The target is 2-amino-4-hydroxy-6-hydroxymethyldihydropteridine pyrophosphokinase from Terriglobales.

Target sequence: MTSAETHTAYIGLGSNLRSPAGTPAETIEAAIRELERIGKVTARSSLYETAPVGLTEQPSFINAVVSFRTSDQPDNFLEKLLAIERSFGRDRKTSTPKGPRTLDLDLLLVDELVVNTPSLSLPHPALADRRFVLAPLAEICPELQHPVLNKSMRDLLAALPNDGANSIDRVRILPPHP

Starting minibinder sequence: MEEKLTEEEIKELIKLLHEQTVIVNAPEFKRVFLEERKGLKTPEERKKKMREILEEYEKNPDLYKR

Predicted starting complex, target first:
């Protein structure tokens, strides 16, 4: 029997369209349940509502982050995340136009790995620039260090400018639902 | 002895990560680079060494299987 090393992955979840599971919030809850089928969710953030950026009216996004234990290698794990995305209504036949998405699963970090290949970038290249990622991530793992920048998630969140896409007013924590 | 990357070295690492295929464990990369840095005198030598180390990791595609 070969003992496999386990890894801690951090996954960003987002939705702004209904899926077969329901509303964006219900879609994120269902996606977390699917993640539990392939590993262990060790922490999950509150849900956050993120106002859309730009001139086009569209629904708000619901965002969350989970920490996750897996024995999969990062490439295999990414393939599993993409499969979960597809199961929530990504129609492969209609994906050629850049349509809206029912579910996004972003791999943010895996342990302290730094990867840049055609299929995978870790840490996620926009991690340090996005309040809708850093707020939920700092909620569950404030002391987690960015492996390249050597700054904690709390410090990265505090360093974000309060303007444009990163205005504090555009990212609101949602209360837990009874 | 310096036990961590300088701000300039972090900037160079970020630049290199965007320029090439990279697969590394960050603590291991830092340990190797900091040891190799001890014999280097100029920023340009340090930047060159950093690139060389990252290119060696690129040639070893199973490094992130740890």
């Amino acid at each position: 029997m070969t003992s496999a090393e386990t890894h801690t992955a951090y996954i960003g979840l987002g939705s702004n369209l209904r899926s077969p599971a329901g509303t964006p919030a219900e879609t994120i809850e269902a996606a977390i349940r699917e993640l539990e089928r392939i590993g262990k969710v060790t922490a999950r953030s509150s849900l956050y509502e993120t106002a859309p950026v730009g001139l086009t009216e569209q629904p708000s996004f619901i965002n969350a982050v989970v920490s996750f234990r897996t024995s999969d290698q990062p490439d295999n794990f990414l393939e599993k995340l993409l499969a979960i995305e597809r199961s929530f209504g990504r129609d492969r036949k209609t994906s050629t136009p850049k349509g809206p998405r029912t579910l996004d699963l972003d791999l943010l970090l895996v342990d302290e790995l730094v990867v840049n290949t055609p299929s995978l970038s870790l840490p996620h290249p926009a991690l340090a620039d996005r309040r809708f990622v850093l707020a939920p991530l700092a909620e569950i793992c404030p002391e987690l260090q960015h492996p390249v920048l050597n700054k904690s998630m709390r410090d990265l969140l505090a360093a974000l400018p309060n303007d444009g896409a990163n205005s504090i007013d555009r990212v609101r924590i949602l209360p837990p639902h009874p | 002895m310096e036990e961590k990357l300088t701000e300039e070295e972090i900037k160079e690492l970020i630049k290199l990560l965007h320029e090439q295929t990279v697969i590394v464990n960050a603590p291991e990369f830092k340990r190797v680079f900091l040891e190799e840095r001890k014999g280097l005198k100029t920023p340009e030598e340090r930047k060159k060494k950093m690139r060389e180390i990252l290119e060696e990791y690129e040639k070893n595609p199973d490094l992130y299987k740890r």

All structures and outcomes described here come from a structural model, so they are plausible predictions that have not been checked by experiment.

Trial 1. What happens when V24S puts a small polar side chain in the binder's strand?

Result: Predicted affinity falls sharply. In the starting design, V24 pairs with target V114 through a backbone hydrogen bond and also rests against it. With serine, the binder cannot be placed reliably on the target. Serine can form the same backbone bond, so the likely cause is the loss of nonpolar packing. The starting design remains the current lead.

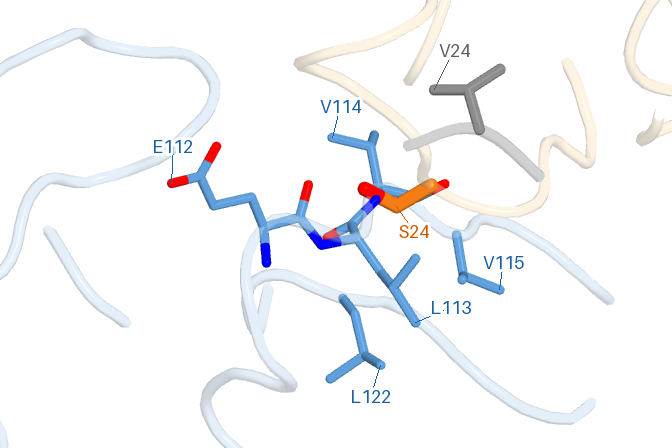
V24S is shown near target E112, L113, V114, V115 and L122, with the old side chain in gray, the new one in orange and target residues in blue. Only one of the repeated predictions is pictured each time, with dashes for its possible hydrogen bonds; the text counts only contacts that most of the models share.

Trial 2. How does the binder respond to I10E, which places a negative charge in its first helix?

Result: It is predicted to bind more weakly, and I10 stays. The isoleucine only grazes target V148 and N150, yet the glutamate variant has no dependable bound arrangement. Such light contacts explain little, though a charge may sit poorly beside the nonpolar V148.

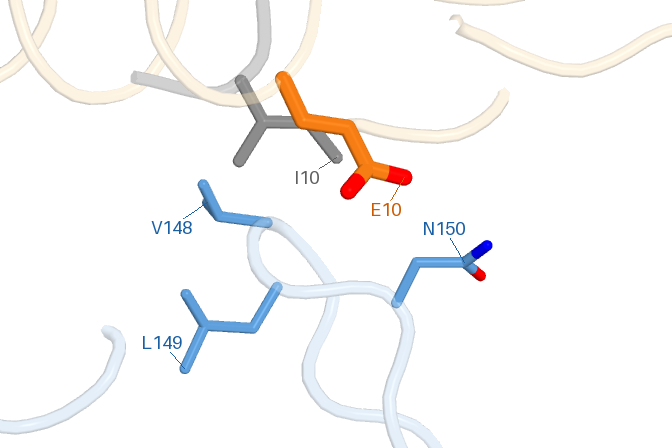
I10E is shown with target V148, L149 and N150.

Trial 3. What does K65R, an exchange of positive residues near the binder's C-terminus, do?

Result: The substitution is predicted to be neutral and is not adopted. K65 lies in a loop and makes no lasting contact with the target, while arginine just reaches target Q73. That marginal touch apparently adds little.

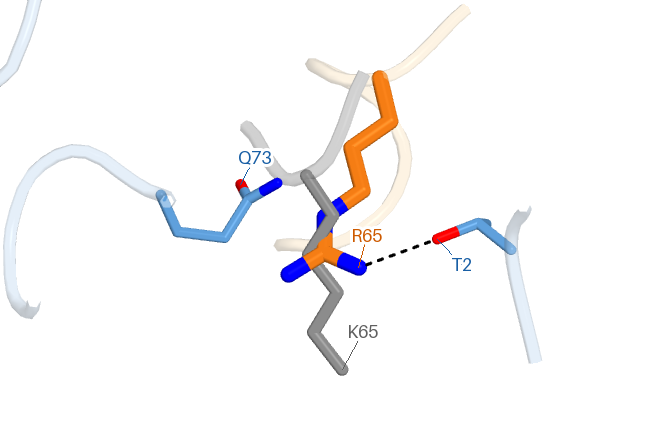
K65R is shown with target T2 and Q73.

Trial 4. What follows when A26H introduces a ring into the binder's second helix?

Result: The modelled interface deteriorates severely, so the current lead keeps A26. The alanine forms a backbone-to-backbone hydrogen bond with target E112 and nestles against target P147, touching two target loops at once. The histidine variant cannot be positioned with confidence. Its ring may be too large for so close an approach.

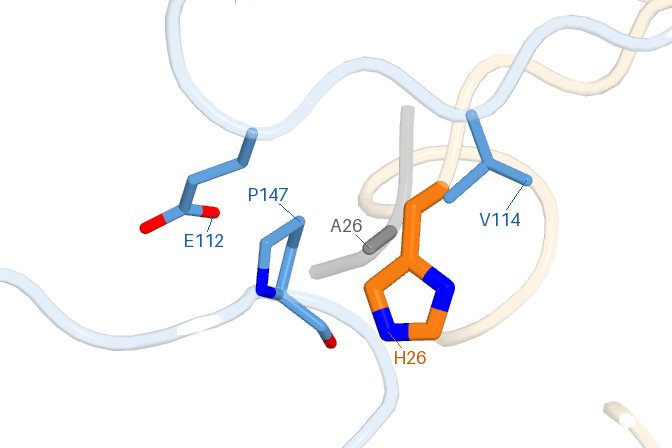
A26H is shown with target E112, V114 and P147.

Trial 5. How does V24L, with its longer nonpolar side chain, fare in the binder's strand?

Result: The variant is predicted to bind more tightly and becomes the current lead. Like valine, leucine shares a backbone hydrogen bond with target V114 and lies against it. Since the partner is unchanged, the gain may come from a closer fit, with the extra carbon covering V114 more fully.

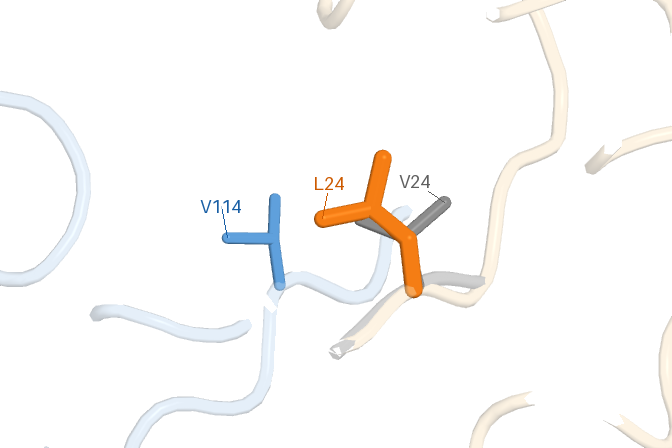
V24L is shown beside target V114.

Trial 6. What is the effect of T21A, which trims a side chain in the loop before the binder's strand?

Result: It is predicted to impair binding, and T21 is retained. Threonine sits against target T117, whereas alanine loses that contact and only brushes target N116. A hydrogen bond appears elsewhere, between binder Y64 and target Q73, but seemingly does not make up for the lost packing.

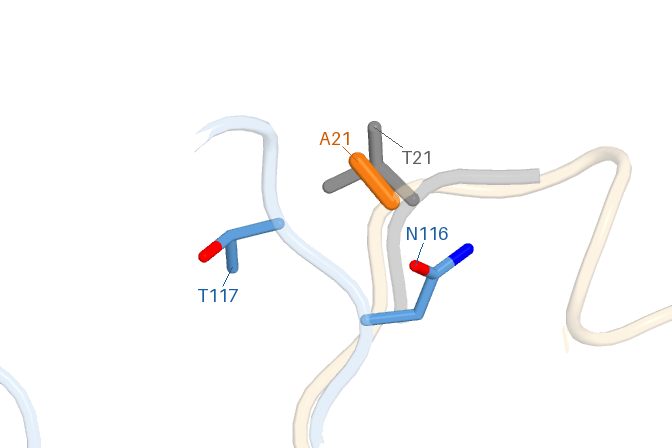
T21A is shown with target N116 and T117.

Trial 7. What happens when N25K adds a positive charge at the end of the binder's strand?

Result: Predicted affinity rises, and the current lead is now V24L + N25K. Both asparagine and lysine make only glancing contact with target E112 and L113, so the contacts do not explain the gain. Attraction between lysine and the negatively charged E112 is a reasonable guess, as charges can interact without touching closely.

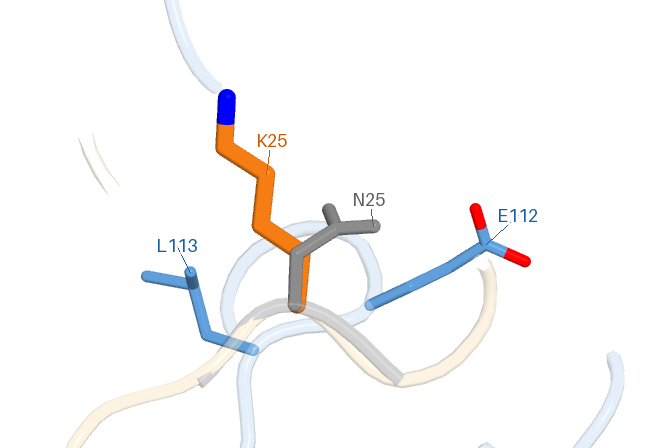
N25K is shown with target E112 and L113.

Trial 8. How does the binder's loop respond to the aromatic ring of T21F?

Result: Predicted affinity is essentially unchanged, and the current lead stands. Phenylalanine preserves the packing against target T117 and extends it to target N116 and P118. A broader footprint need not be a better one, and here the added contacts bring no evident advantage.

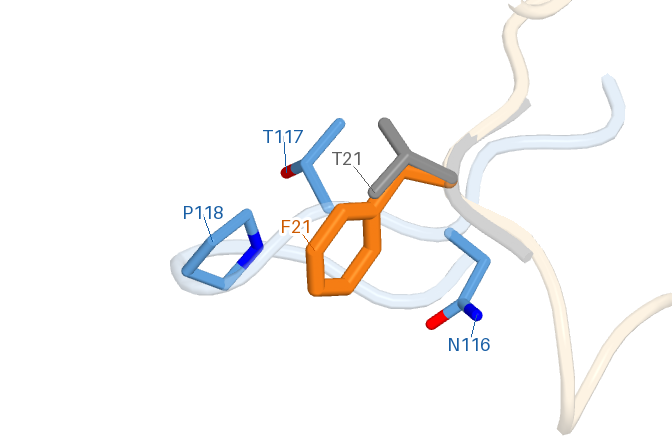
T21F is shown with target N116, T117 and P118.

Trial 9. What comes of A26S, which adds a hydroxyl group in the binder's second helix?

Result: The substitution is predicted to be strongly deleterious and is dropped. With alanine, the binder holds the backbone of target E112 and presses against target P147; with serine, no trustworthy complex emerges. Serine is much smaller than histidine, yet both fare badly, which suggests that this site needs a side chain that is both tiny and nonpolar. Alanine's greater tendency to form helices may also matter.

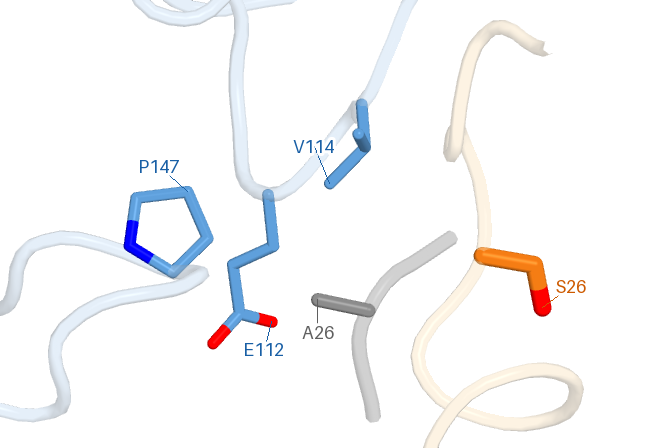
A26S is shown with target E112, V114 and P147.

Trial 10. What does T21Y, offering both a ring and a hydroxyl group, do in the binder's loop?

Result: It is predicted to be neutral, so threonine stays. Tyrosine lies against target T117, as threonine does, and also reaches target P118. Threonine, phenylalanine and tyrosine all cover T117 and perform alike, while alanine misses it and does worse. Reaching T117 therefore seems to be this position's main job.

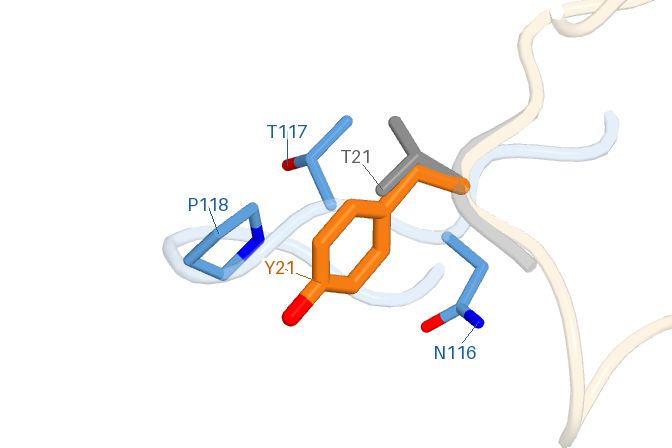
T21Y is shown with target N116, T117 and P118.

Trial 11. How does L17E, an acidic residue in place of a nonpolar one in the binder's first helix, affect the complex?

Result: The variant is predicted to bind far more weakly and is set aside. L17 leans on target V114, while its backbone forms a hydrogen bond to target N116. Glutamate leaves the binder's placement uncertain. Binder L17 and L24 both cover V114, and burying a charge in that nonpolar cluster is probably costly.

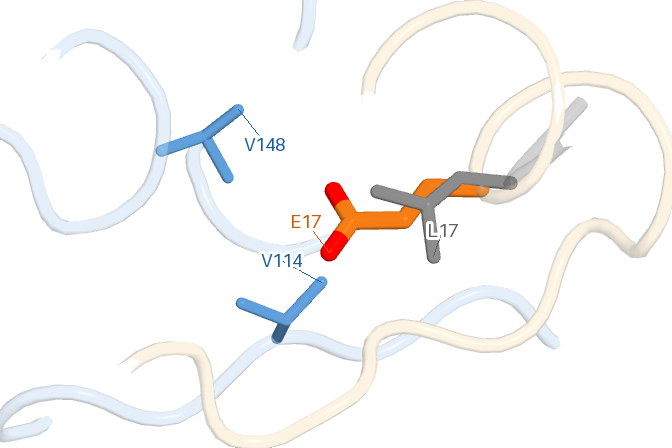
L17E is shown with target V114 and V148.

Trial 12. What happens when I14M gives the binder's first helix a longer, more flexible nonpolar side chain?

Result: The modelled interface deteriorates, and I14 is kept. Isoleucine rests on target V148, and methionine contacts both V148 and L149. Elsewhere, binder L17 gains packing against target V148 and binder V22 against target N116, but binder T21 loses its packing on target T117. The binder may have shifted, giving up a useful contact for less valuable ones.

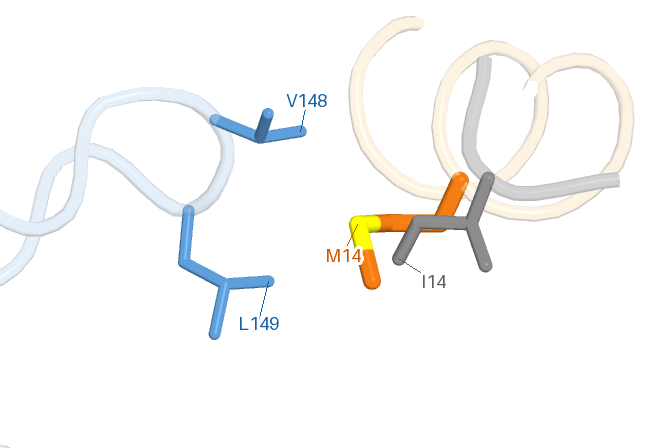
I14M is shown with target V148 and L149.

Trial 13. With K25 now next door in the binder's strand, what does L24S do?

Result: Predicted affinity falls steeply, and the current lead is unchanged. Leucine provides backbone pairing and packing with target V114, whereas the serine variant has no convincing bound position. This echoes the first trial and supports the inference that V114 needs a nonpolar partner here.

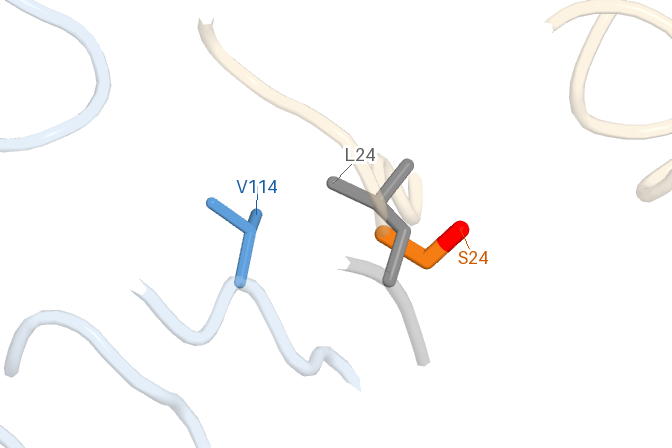
L24S is shown beside target V114.

Trial 14. How does L24V, which returns the starting residue to this strand position, compare with the current lead?

Result: It is predicted to impair binding, so leucine stays. Valine keeps both the backbone hydrogen bond and the packing with target V114, although binder T21 no longer sits firmly against target T117. Leucine is thus favored with either asparagine or lysine beside it, perhaps because its longer reach seats the strand better.

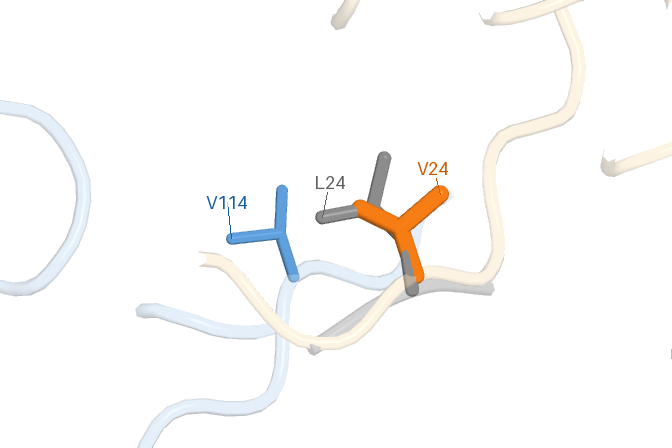
L24V is shown beside target V114.

Trial 15. What is the effect of Q20M, which swaps a polar side chain for a nonpolar one of similar length in the loop after the binder's first helix?

Result: The substitution is predicted to be beneficial and joins the current lead. Both residues use their backbone to form a hydrogen bond to target N116, so the contacts leave the gain unexplained. Methionine might steady the binder's own loop, but that is conjecture.

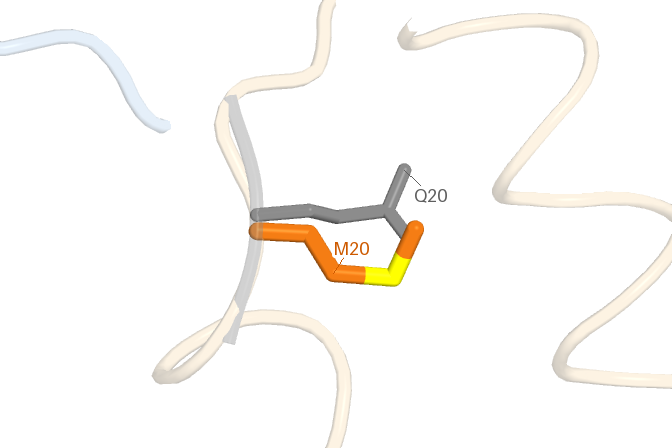
Q20M is shown with no target residue near enough to be drawn.

The best design overall is V24L + N25K + Q20M. It is predicted to bind far more tightly than the starting design, and its interface is modelled with confidence.

Final sequence: MEEKLTEEEIKELIKLLHEMTVILKAPEFKRVFLEERKGLKTPEERKKKMREILEEYEKNPDLYKR

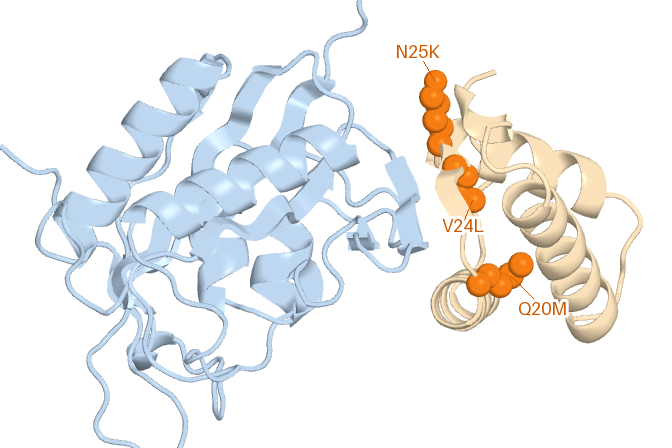
The whole final complex is shown with the target in pale blue, the binder in pale orange and the substituted side chains M20, L24 and K25 as orange spheres.

The predictions favor a binder that lays a short strand alongside the target's strand from L113 to T117. Binder V22, L24 and A26 form backbone-to-backbone hydrogen bonds with target N116, V114 and E112, respectively, while binder I23 covers target V115 and T117. Around target V114, the binder needs nonpolar side chains: leucine at position 17, and leucine in preference to valine at position 24. Binder position 26 favors alanine against target P147, and position 21 needs enough side chain to reach target T117, with threonine, phenylalanine and tyrosine serving about equally well.

The target loop from P147 to N150 provides a second surface. In the final model, binder I10 rests on target L149 and binder I14 on target V148, and isoleucine is preferred to the one alternative tried at each. Binder K30 forms hydrogen bonds to target N150 and the backbone of target P147. Elsewhere, binder P27 meets target E112 and binder Y64 meets target L113, although the preferences at positions 27, 30 and 64 are untested. At the margins of the interface, the predictions favor methionine at binder position 20 and lysine at 25, while 65 accepts lysine or arginine.

The substitutions most to avoid in the binder are glutamate at 17, serine at 24, and histidine or serine at 26, all of which carry large predicted penalties. Glutamate at 10, methionine at 14 and alanine at 21 are also expected to weaken binding, though less severely.